Q: What surface does this 94-residue minibinder cover? Its target is the TLP18.3, Psb32 and MOLO-1 founding protein of phosphatase from Propionibacteriales, possibly a single domain of it.

Target sequence: MLAGDDLTPADAKRLRRAVEIAEEASGLRFALYLGGAEDDARADALRLHGSLEDAASTVLVLCDPDLRVLEIVTGTTARRALSDRDCALAAASMRSSFVAGDIVGGLSHGITQMGEAARRPTTLHARTEDD

Starting binder: MSLDEELERLLERAREILEEERRRGRRRYFRDDDGLDRLLIALYYAFRADPELRRGRDPENFRIIRYLYERRNPKLSEEEIDRRARRFLELVEQ

Backbone model:
């Protein structure tokens, strides 16, 4: 898929950056599809997610802003770090931004929010496990 | 024709179909890498947009999709490559 073809270069870069940040924070993969969804958007998102190389570790965000479609699908491994509640909170935040007319900002924030929610333990949180 | 040449022809057809969809106003997937997922998403939507890409081509498409997974994941077993290619083609037909 030709990333950014239907977006301004600045918007594409912003979304790309959000994905990079989320993947770095969580160790998960994030796939974003921004385009016309099929009739049953949830079924389309599930099929697309199932076709991905590492579906188990992938969070798919499928969004069609014209039809107000937003679907988030988590793989089995991803679900261990990113709960359904985490996804629901991100989706609510994204929809609030979409209502305000900020599609790219909503997607960017929601993706980084999910990456933070799924964050691996890091040196920034400085936890040392005793042997 | 080699499997490399067959895959490249399929990808070129997929690009043509998706470009036509773009001209009709459909928005396109945004991904930040050149990984296997970019190719799989492109093929997924191309196969669904133009069923003629699949009609009468099940064995050929299976070999090509198998080859794509194998080329990108050479350490996977033959059985796992088969499962992934079969699963992909099943999903595009649902």
């Amino acid at each position: 898929m030709l990333a950014g073809d239907d977006l301004t270069p600045a918007d594409a870069k912003r979304l790309r950056r959000a994905v990079e940040i989320a993947e770095e924070a969580s160790g998960l993969r994030f796939a974003l599809y921004l385009g016309g969804a099929e009739d049953d958007a949830r079924a389309d998102a599930l099929r697309l997610h199932g076709s991905l190389e590492d579906a188990a570790s992938t969070v798919l965000v499928l969004c069609d802003p014209d039809l107000r479609v937003l679907e988030i699908v988590t793989g089995t491994t991803a679900r261990r770090a990113l709960s359904d509640r985490d996804c629901a909170l991100a989706a609510a935040s994204m929809r609030s931004s979409f209502v305000a007319g900020d599609i790219v900002g909503g997607l960017s924030h929601g993706i980084t929010q999910m990456g933070e929610a799924a964050r691996r333990p890091t040196t920034l949180h400085a936890r040392t496990e005793d042997d | 024709m080699s499997l490399d040449e067959e895959l490249e022809r399929l990808l070129e057809r997929a690009r043509e179909i998706l470009e036509e969809e773009r001209r009709r106003g459909r928005r396109r997937y945004f991904r930040d890498d050149d990984g296997l997922d970019r190719l799989l998403i492109a093929l997924y939507y191309a196969f669904r947009a133009d069923p003629e890409l699949r009609r009468g081509r099940d064995p050929e498409n299976f070999r090509i999709i198998r080859y794509l997974y194998e080329r990108r994941n050479p350490k996977l077993s033959e059985e796992e490559i088969d499962r992934r290619a079969r699963r992909f083609l099943e999903l595009v037909e649902q």

A: The binder's second helix lies across target L48 and L52, a hydrophobic patch bordered by the target's charged R29, E38, D44, R47 and E53. A binder strand and its flanking loops meet the target strand around L32. All structures and effects here come from computation, not experiment. Each variant is compared with the parent sequence, the best design so far, and residues are the binder's unless assigned to the target.

Q: Can L40I be regarded as beneficial for engaging the target?

A: No, it is predicted to be highly detrimental. L40, in helix 2, rests against target L52 and E53, and with isoleucine no reliable binding arrangement emerges. Both side chains are hydrophobic and equal in size, so branching near the backbone may be the problem.

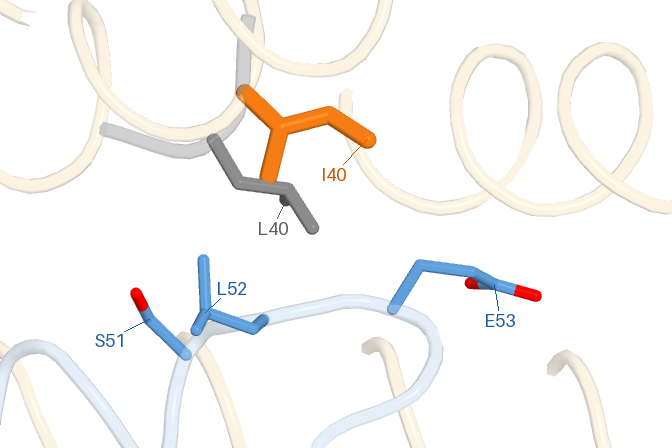
L40I beside target S51, L52 and E53, with the old side chain gray, the new one orange and target residues blue. Here and below, any dashes link polar atoms that lie close in one sampled model; some don't hold up in repeat predictions, and the text doesn't count them.

Q: Rate Y45N: helps, hurts, or neutral?

A: It hurts predicted binding badly. Y45, in helix 2, contacts target Y33, D44 and L48 and hydrogen-bonds to that aspartate. Asparagine is probably too short and polar to replace the ring, and the variant has no dependable placement.

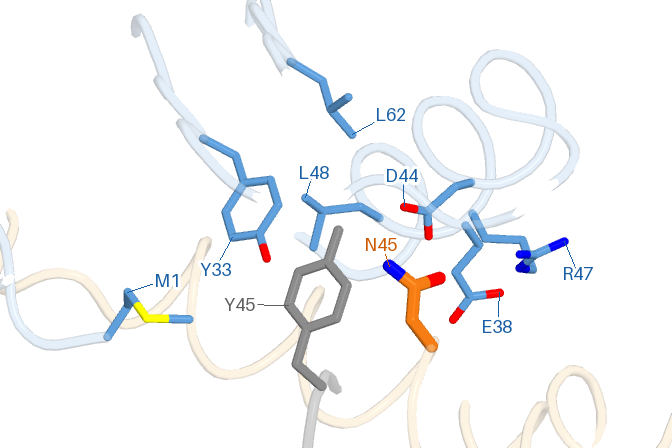
Y45N overlaid on the parent complex near target Y33, D44 and L48.

Q: Is F30Q/L91Q a tighter or a looser binder than the parent sequence?

A: Much looser, as modelled, with no clear docking position. F30 in the strand only grazes target A3 and L32, while L91 in helix 4 lies against target R47, G50 and S51. Both become polar together, so neither can be blamed alone.

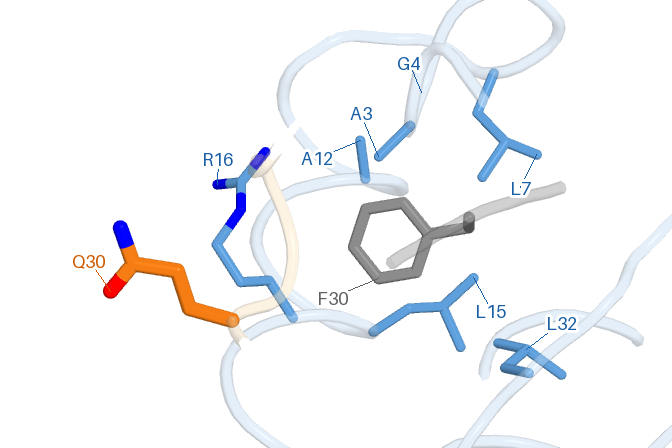
F30Q overlaid on the parent complex near target A3, L15 and L32.

Q: What does R26A do to binding?

A: It greatly weakens predicted binding. Loop residue R26 leans on target G36 and hydrogen-bonds to its backbone. Alanine's side chain cannot donate that bond, which may explain why the complex becomes uncertain.

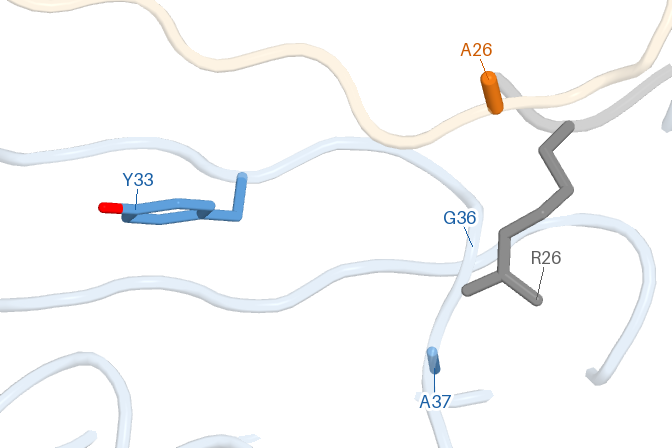
R26A beside target Y33, G36 and A37.

Q: Imagine a binder differing from the parent sequence only by R48E. How would its affinity compare?

A: Far lower affinity is expected, and no convincing complex forms. R48, in helix 2, makes a salt bridge with target E38, despite lying near target R47. Reversing its charge probably costs more through repulsion from that glutamate than it gains from the arginine.

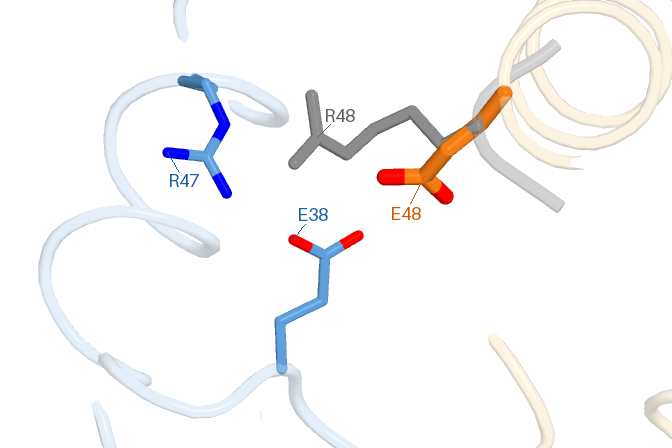
R48E overlaid on the parent complex near target E38 and R47.

Q: Is D33S beneficial?

A: Yes, it is predicted to be beneficial, and it enters the parent sequence. Loop residue D33 only brushes target R29, and serine makes no persistent contact, so direct contacts do not explain the gain.

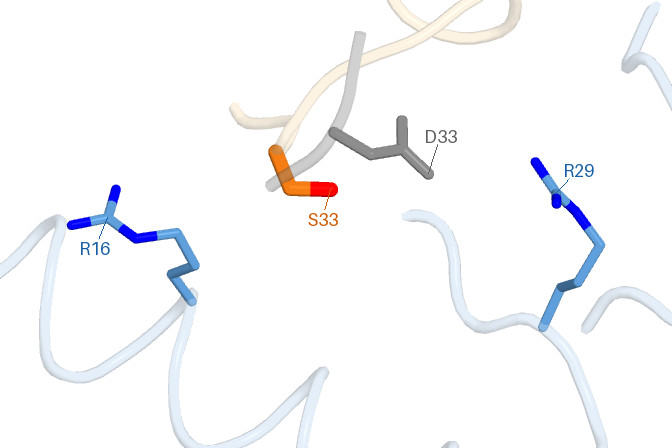
D33S beside target R16 and R29.

Q: Does R27A/D37E help, hurt, or leave things unchanged?

A: It hurts severely in the prediction, leaving the binder's position unresolved. Loop residue R27 touches target G4 and shares a backbone hydrogen bond with target G36. D37, in helix 2, pairs with target R29, contacts target L52 and hydrogen-bonds to the backbone of target E53. Glutamate keeps the charge but may overreach, although losing the arginine could matter as much.

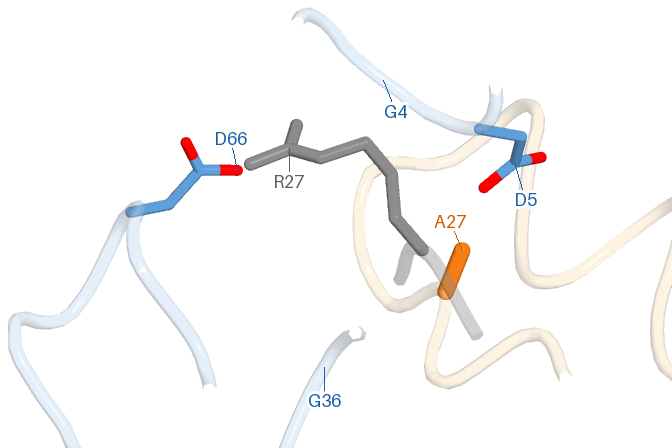
R27A overlaid on the parent complex near target G4, D5 and G36.

Q: Is the D32A/Q94E variant tighter or looser?

A: Tighter, by prediction, and both substitutions are kept. Loop residue D32, originally paired with target R16, has no lasting contact in the current parent sequence, whereas A32 nestles against target A31. At the C-terminus, E94 touches target R47 more lightly than Q94 does.

Elsewhere, R31 gains contact with target R16, D34 with target R29, and S33 hydrogen-bonds to target E23. R28 loses a bond to the backbone of target G36, and R48 its packing against target E38. The loop may sit better, but the credit cannot be divided.

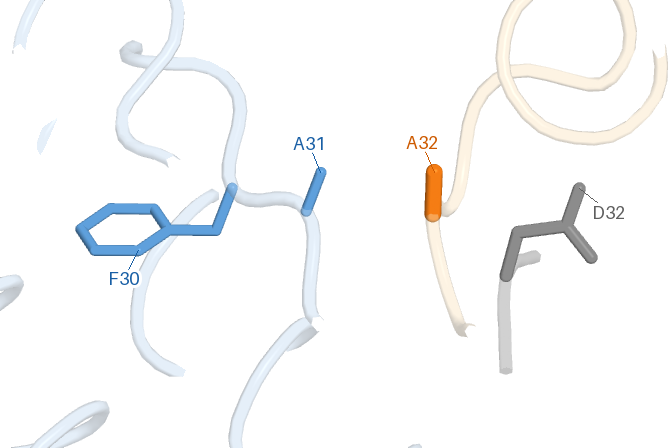
D32A near target F30 and A31, with the parent overlaid on the variant complex.

Q: What does R27N/L36V do to binding?

A: It weakens computed binding. R27 now lies against target D5 and D6, forming a salt bridge with the latter, while asparagine offers only a backbone hydrogen bond to target G36. Position 36, in helix 2, touches target E53 either way. Y29 loses its hold on target A12, and D34 its packing on target R29, though R48 and R72 gain contact with target E38 and E53, respectively. The lost charge pair is a plausible cause, but is not isolated.

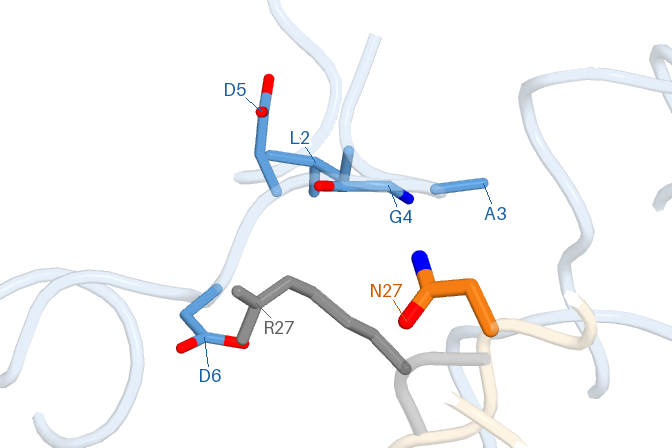
R27N beside target G4, D5 and D6.

Q: Suppose the only change is F88I. How would affinity compare?

A: Predicted affinity is far lower, with no trustworthy binding mode. F88, in helix 4, rests on target S51. Isoleucine may lack the ring's reach or suit the helix less well, since one contact hardly explains so large a drop.

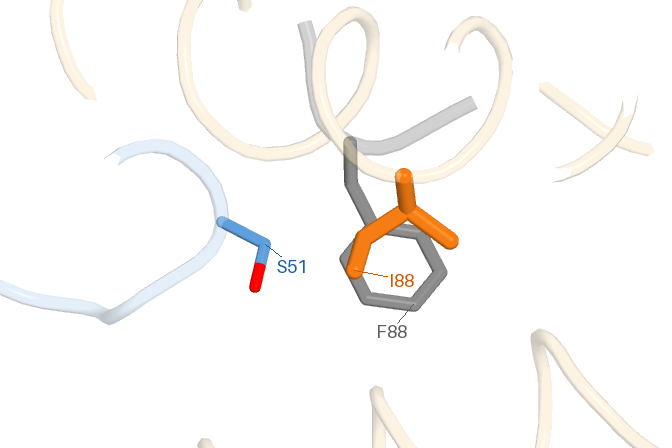
F88I overlaid on the parent complex near target S51.

Q: Can D37W/R84M be regarded as beneficial?

A: No, it is computed to be very detrimental, and the binder finds no definite position. D37 and helix 4's R84 both hydrogen-bond to the backbone of target E53, and form salt bridges with target R29 and E53, respectively. Two largely hydrophobic replacements probably dismantle this polar network.

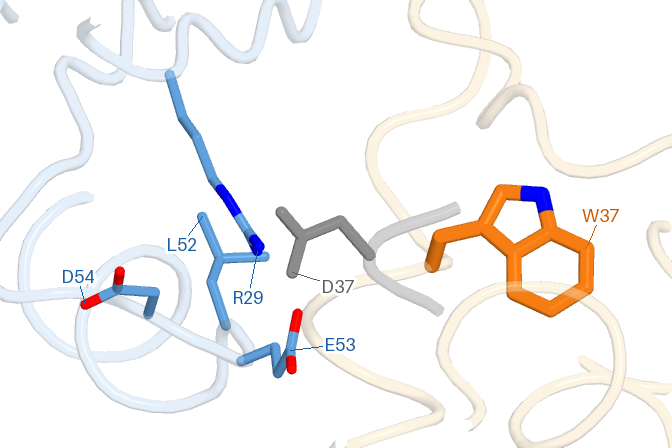
D37W overlaid on the parent complex near target R29, L52 and E53.

Q: How does D34K rate?

A: About neutral in the prediction, so the parent sequence stays. Loop residue D34 pairs with target R29 but sits near the like-charged target E53, while lysine holds no steady contact. Y29 loses contacts with target A12 and L15, and R84 its salt bridge, as R48 regains packing against target E38. Removing both an attraction and a repulsion may roughly balance.

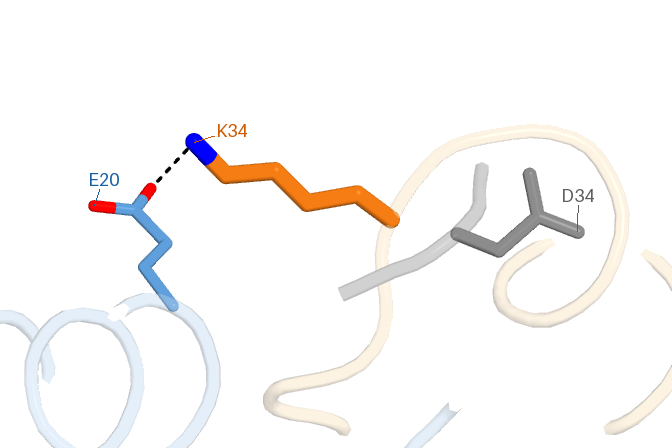
D34K near target E20, with the parent overlaid on the variant complex.

Q: Does S33D/I41M bind more tightly or more loosely?

A: Far more loosely, as modelled, and in a different orientation. S33 hydrogen-bonds to target E23, whereas aspartate meets target V19 and the backbone of target L32. I41, in helix 2, sits on target L48 and L52, whereas methionine meets target Y33. These new contacts may reflect the overall shift, and either substitution could cause it.

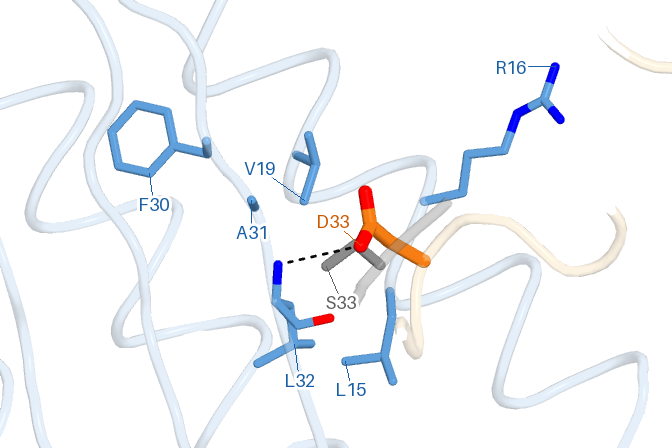
S33D near target V19 and L32, with the parent overlaid on the variant complex.

Q: What is the effect of R27F?

A: It sharply weakens predicted binding. The contacts with target D5 and D6 disappear, phenylalanine finds no stable partner, and the binder docks differently. This single substitution suggests that the target's acidic loop prefers a positive side chain here.

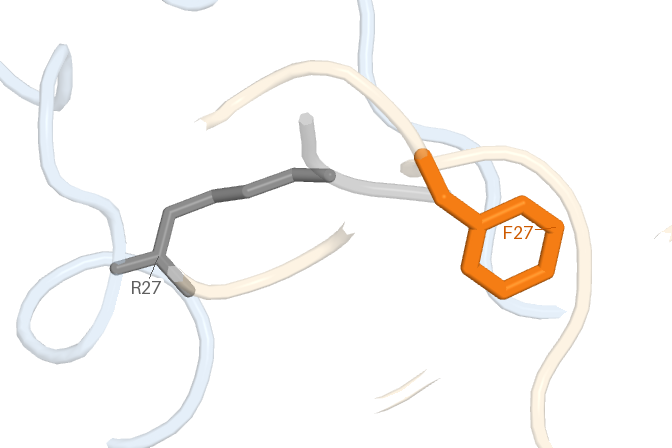
R27F with the parent overlaid on the variant complex and no target residue near enough to draw.

Q: Imagine the parent sequence with D34W/N73Y. How would affinity compare?

A: It is expected to be far lower, with no well-defined complex. D34's salt bridge to target R29 is removed, while loop residue N73 only skims target E53. Since D34K gives up that bridge at little cost, added aromatic bulk at either site seems a likelier cause.

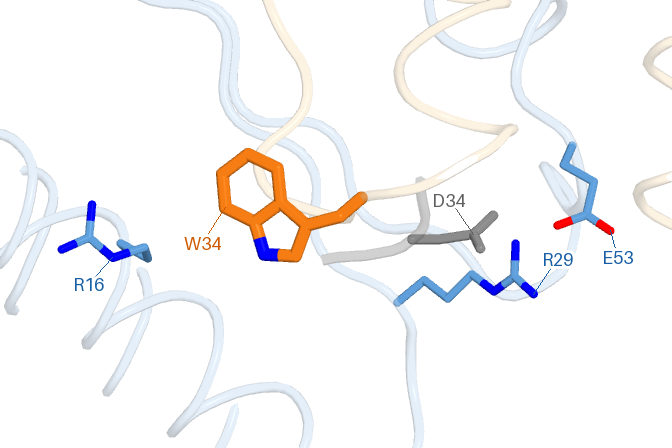
D34W overlaid on the parent complex near target R16, R29 and E53.

Q: Is D34S/L91A beneficial for engaging the target?

A: Yes, a benefit is predicted, and both substitutions carry forward. S34 hydrogen-bonds to target E53, replacing an aspartate that pairs with target R29 but probably repels the glutamate. A91 keeps contact with target R47 and gives up target G50 and S51.

R87 gains a hydrogen bond to the backbone of target G50, while Y44 and R48 gain packing against target D44 and E38, respectively. D37 and R84 lose their salt bridges, and L40 its contact with target E53. Smaller side chains may let the helices settle better, though neither substitution is tested alone.

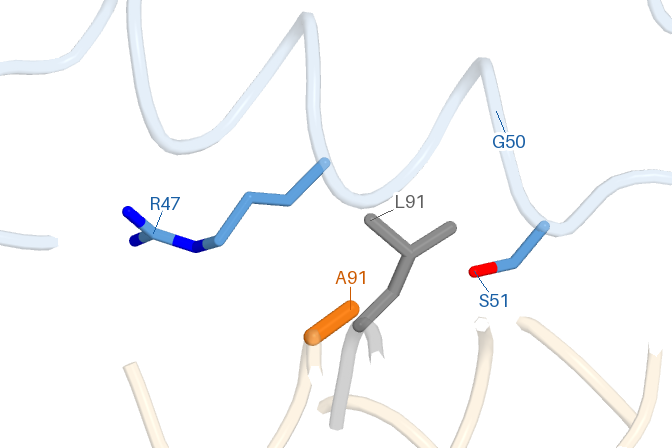
L91A beside target R47, G50 and S51.

Q: Rate I41S/R84M: helps, hurts, or neutral?

A: It hurts modelled binding greatly, leaving no reliable placement. I41 covers target L48, and R84 hydrogen-bonds to the backbone of target E53. Serine offers little hydrophobic surface and methionine's side chain cannot donate that bond, so either loss could be responsible.

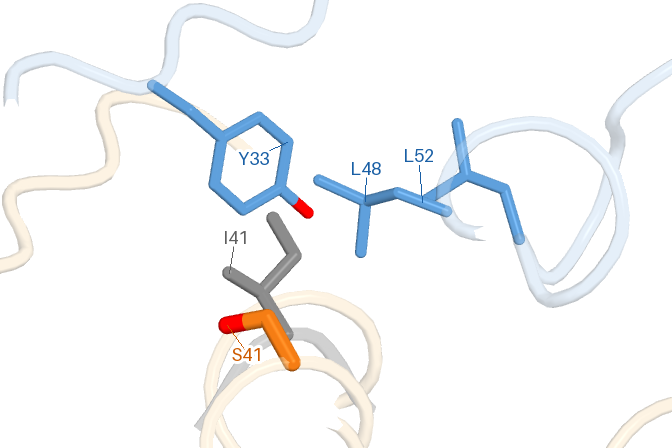
I41S beside target Y33, L48 and L52.

Q: Relative to the parent sequence, is D37L/R84W tighter or looser?

A: Much looser, by prediction, with the docking unresolved. Both original residues hydrogen-bond to the backbone of target E53, and D37 also touches target L52. Leucine might preserve that packing, but the pair probably serves the target's backbone poorly.

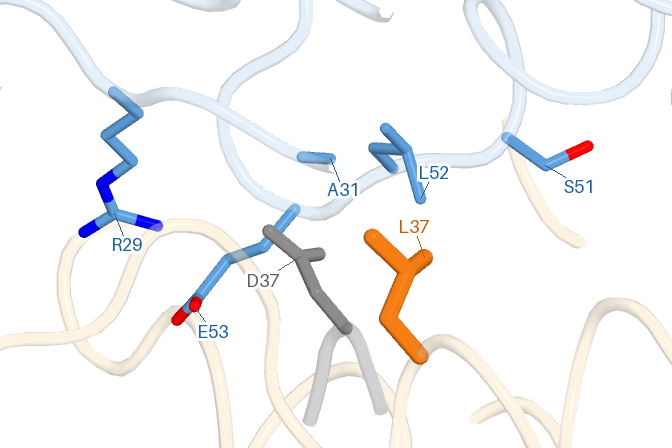
D37L overlaid on the parent complex near target R29, L52 and E53.

Q: Which design ranks highest overall?

A: The one carrying D32A/D33S/D34S/L91A/Q94E, which is predicted to bind far better than the start and has a confidently modelled interface.

Its sequence is: MSLDEELERLLERAREILEEERRRGRRRYFRASSGLDRLLIALYYAFRADPELRRGRDPENFRIIRYLYERRNPKLSEEEIDRRARRFLEAVEE

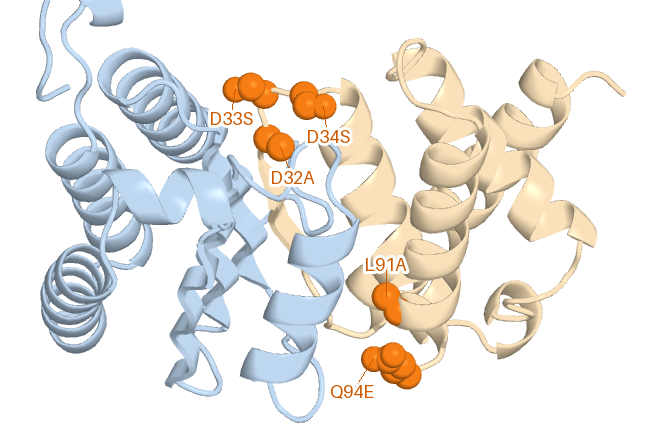
The final complex, with the target pale blue, the binder pale orange and side chains that differ from the start as orange spheres.

Q: What does this target want from a binder?

A: The predictions favor a helix that covers target L48 and L52 with closely fitting hydrophobic residues, L40 and I41. Beside them, Y44 and Y45 combine ring packing with hydrogen bonds to target D44, and R48 supplies a positive partner for target E38. Along the strand, Y29 and R31 pair with the backbone of target L34 and L32, and Y29 also lies against target L7, A12 and L15.

At the edges, they favor arginine at 26 for bonding to the target backbone and at 27 for target D6. D37 and R84 appear worth keeping as partners for the backbone of target E53, although both are changed only alongside another substitution. Small, uncharged residues are favored over three aspartates at 32 to 34, with only S33's benefit shown alone, and alanine is accommodated at 91.

The predictions argue against isoleucine at 40 or 88, asparagine at 45, a negative charge at 48 and phenylalanine at 27. Less certainly, because the evidence comes from pairs, they also disfavor bulky hydrophobic replacements for the polar residues around target E53.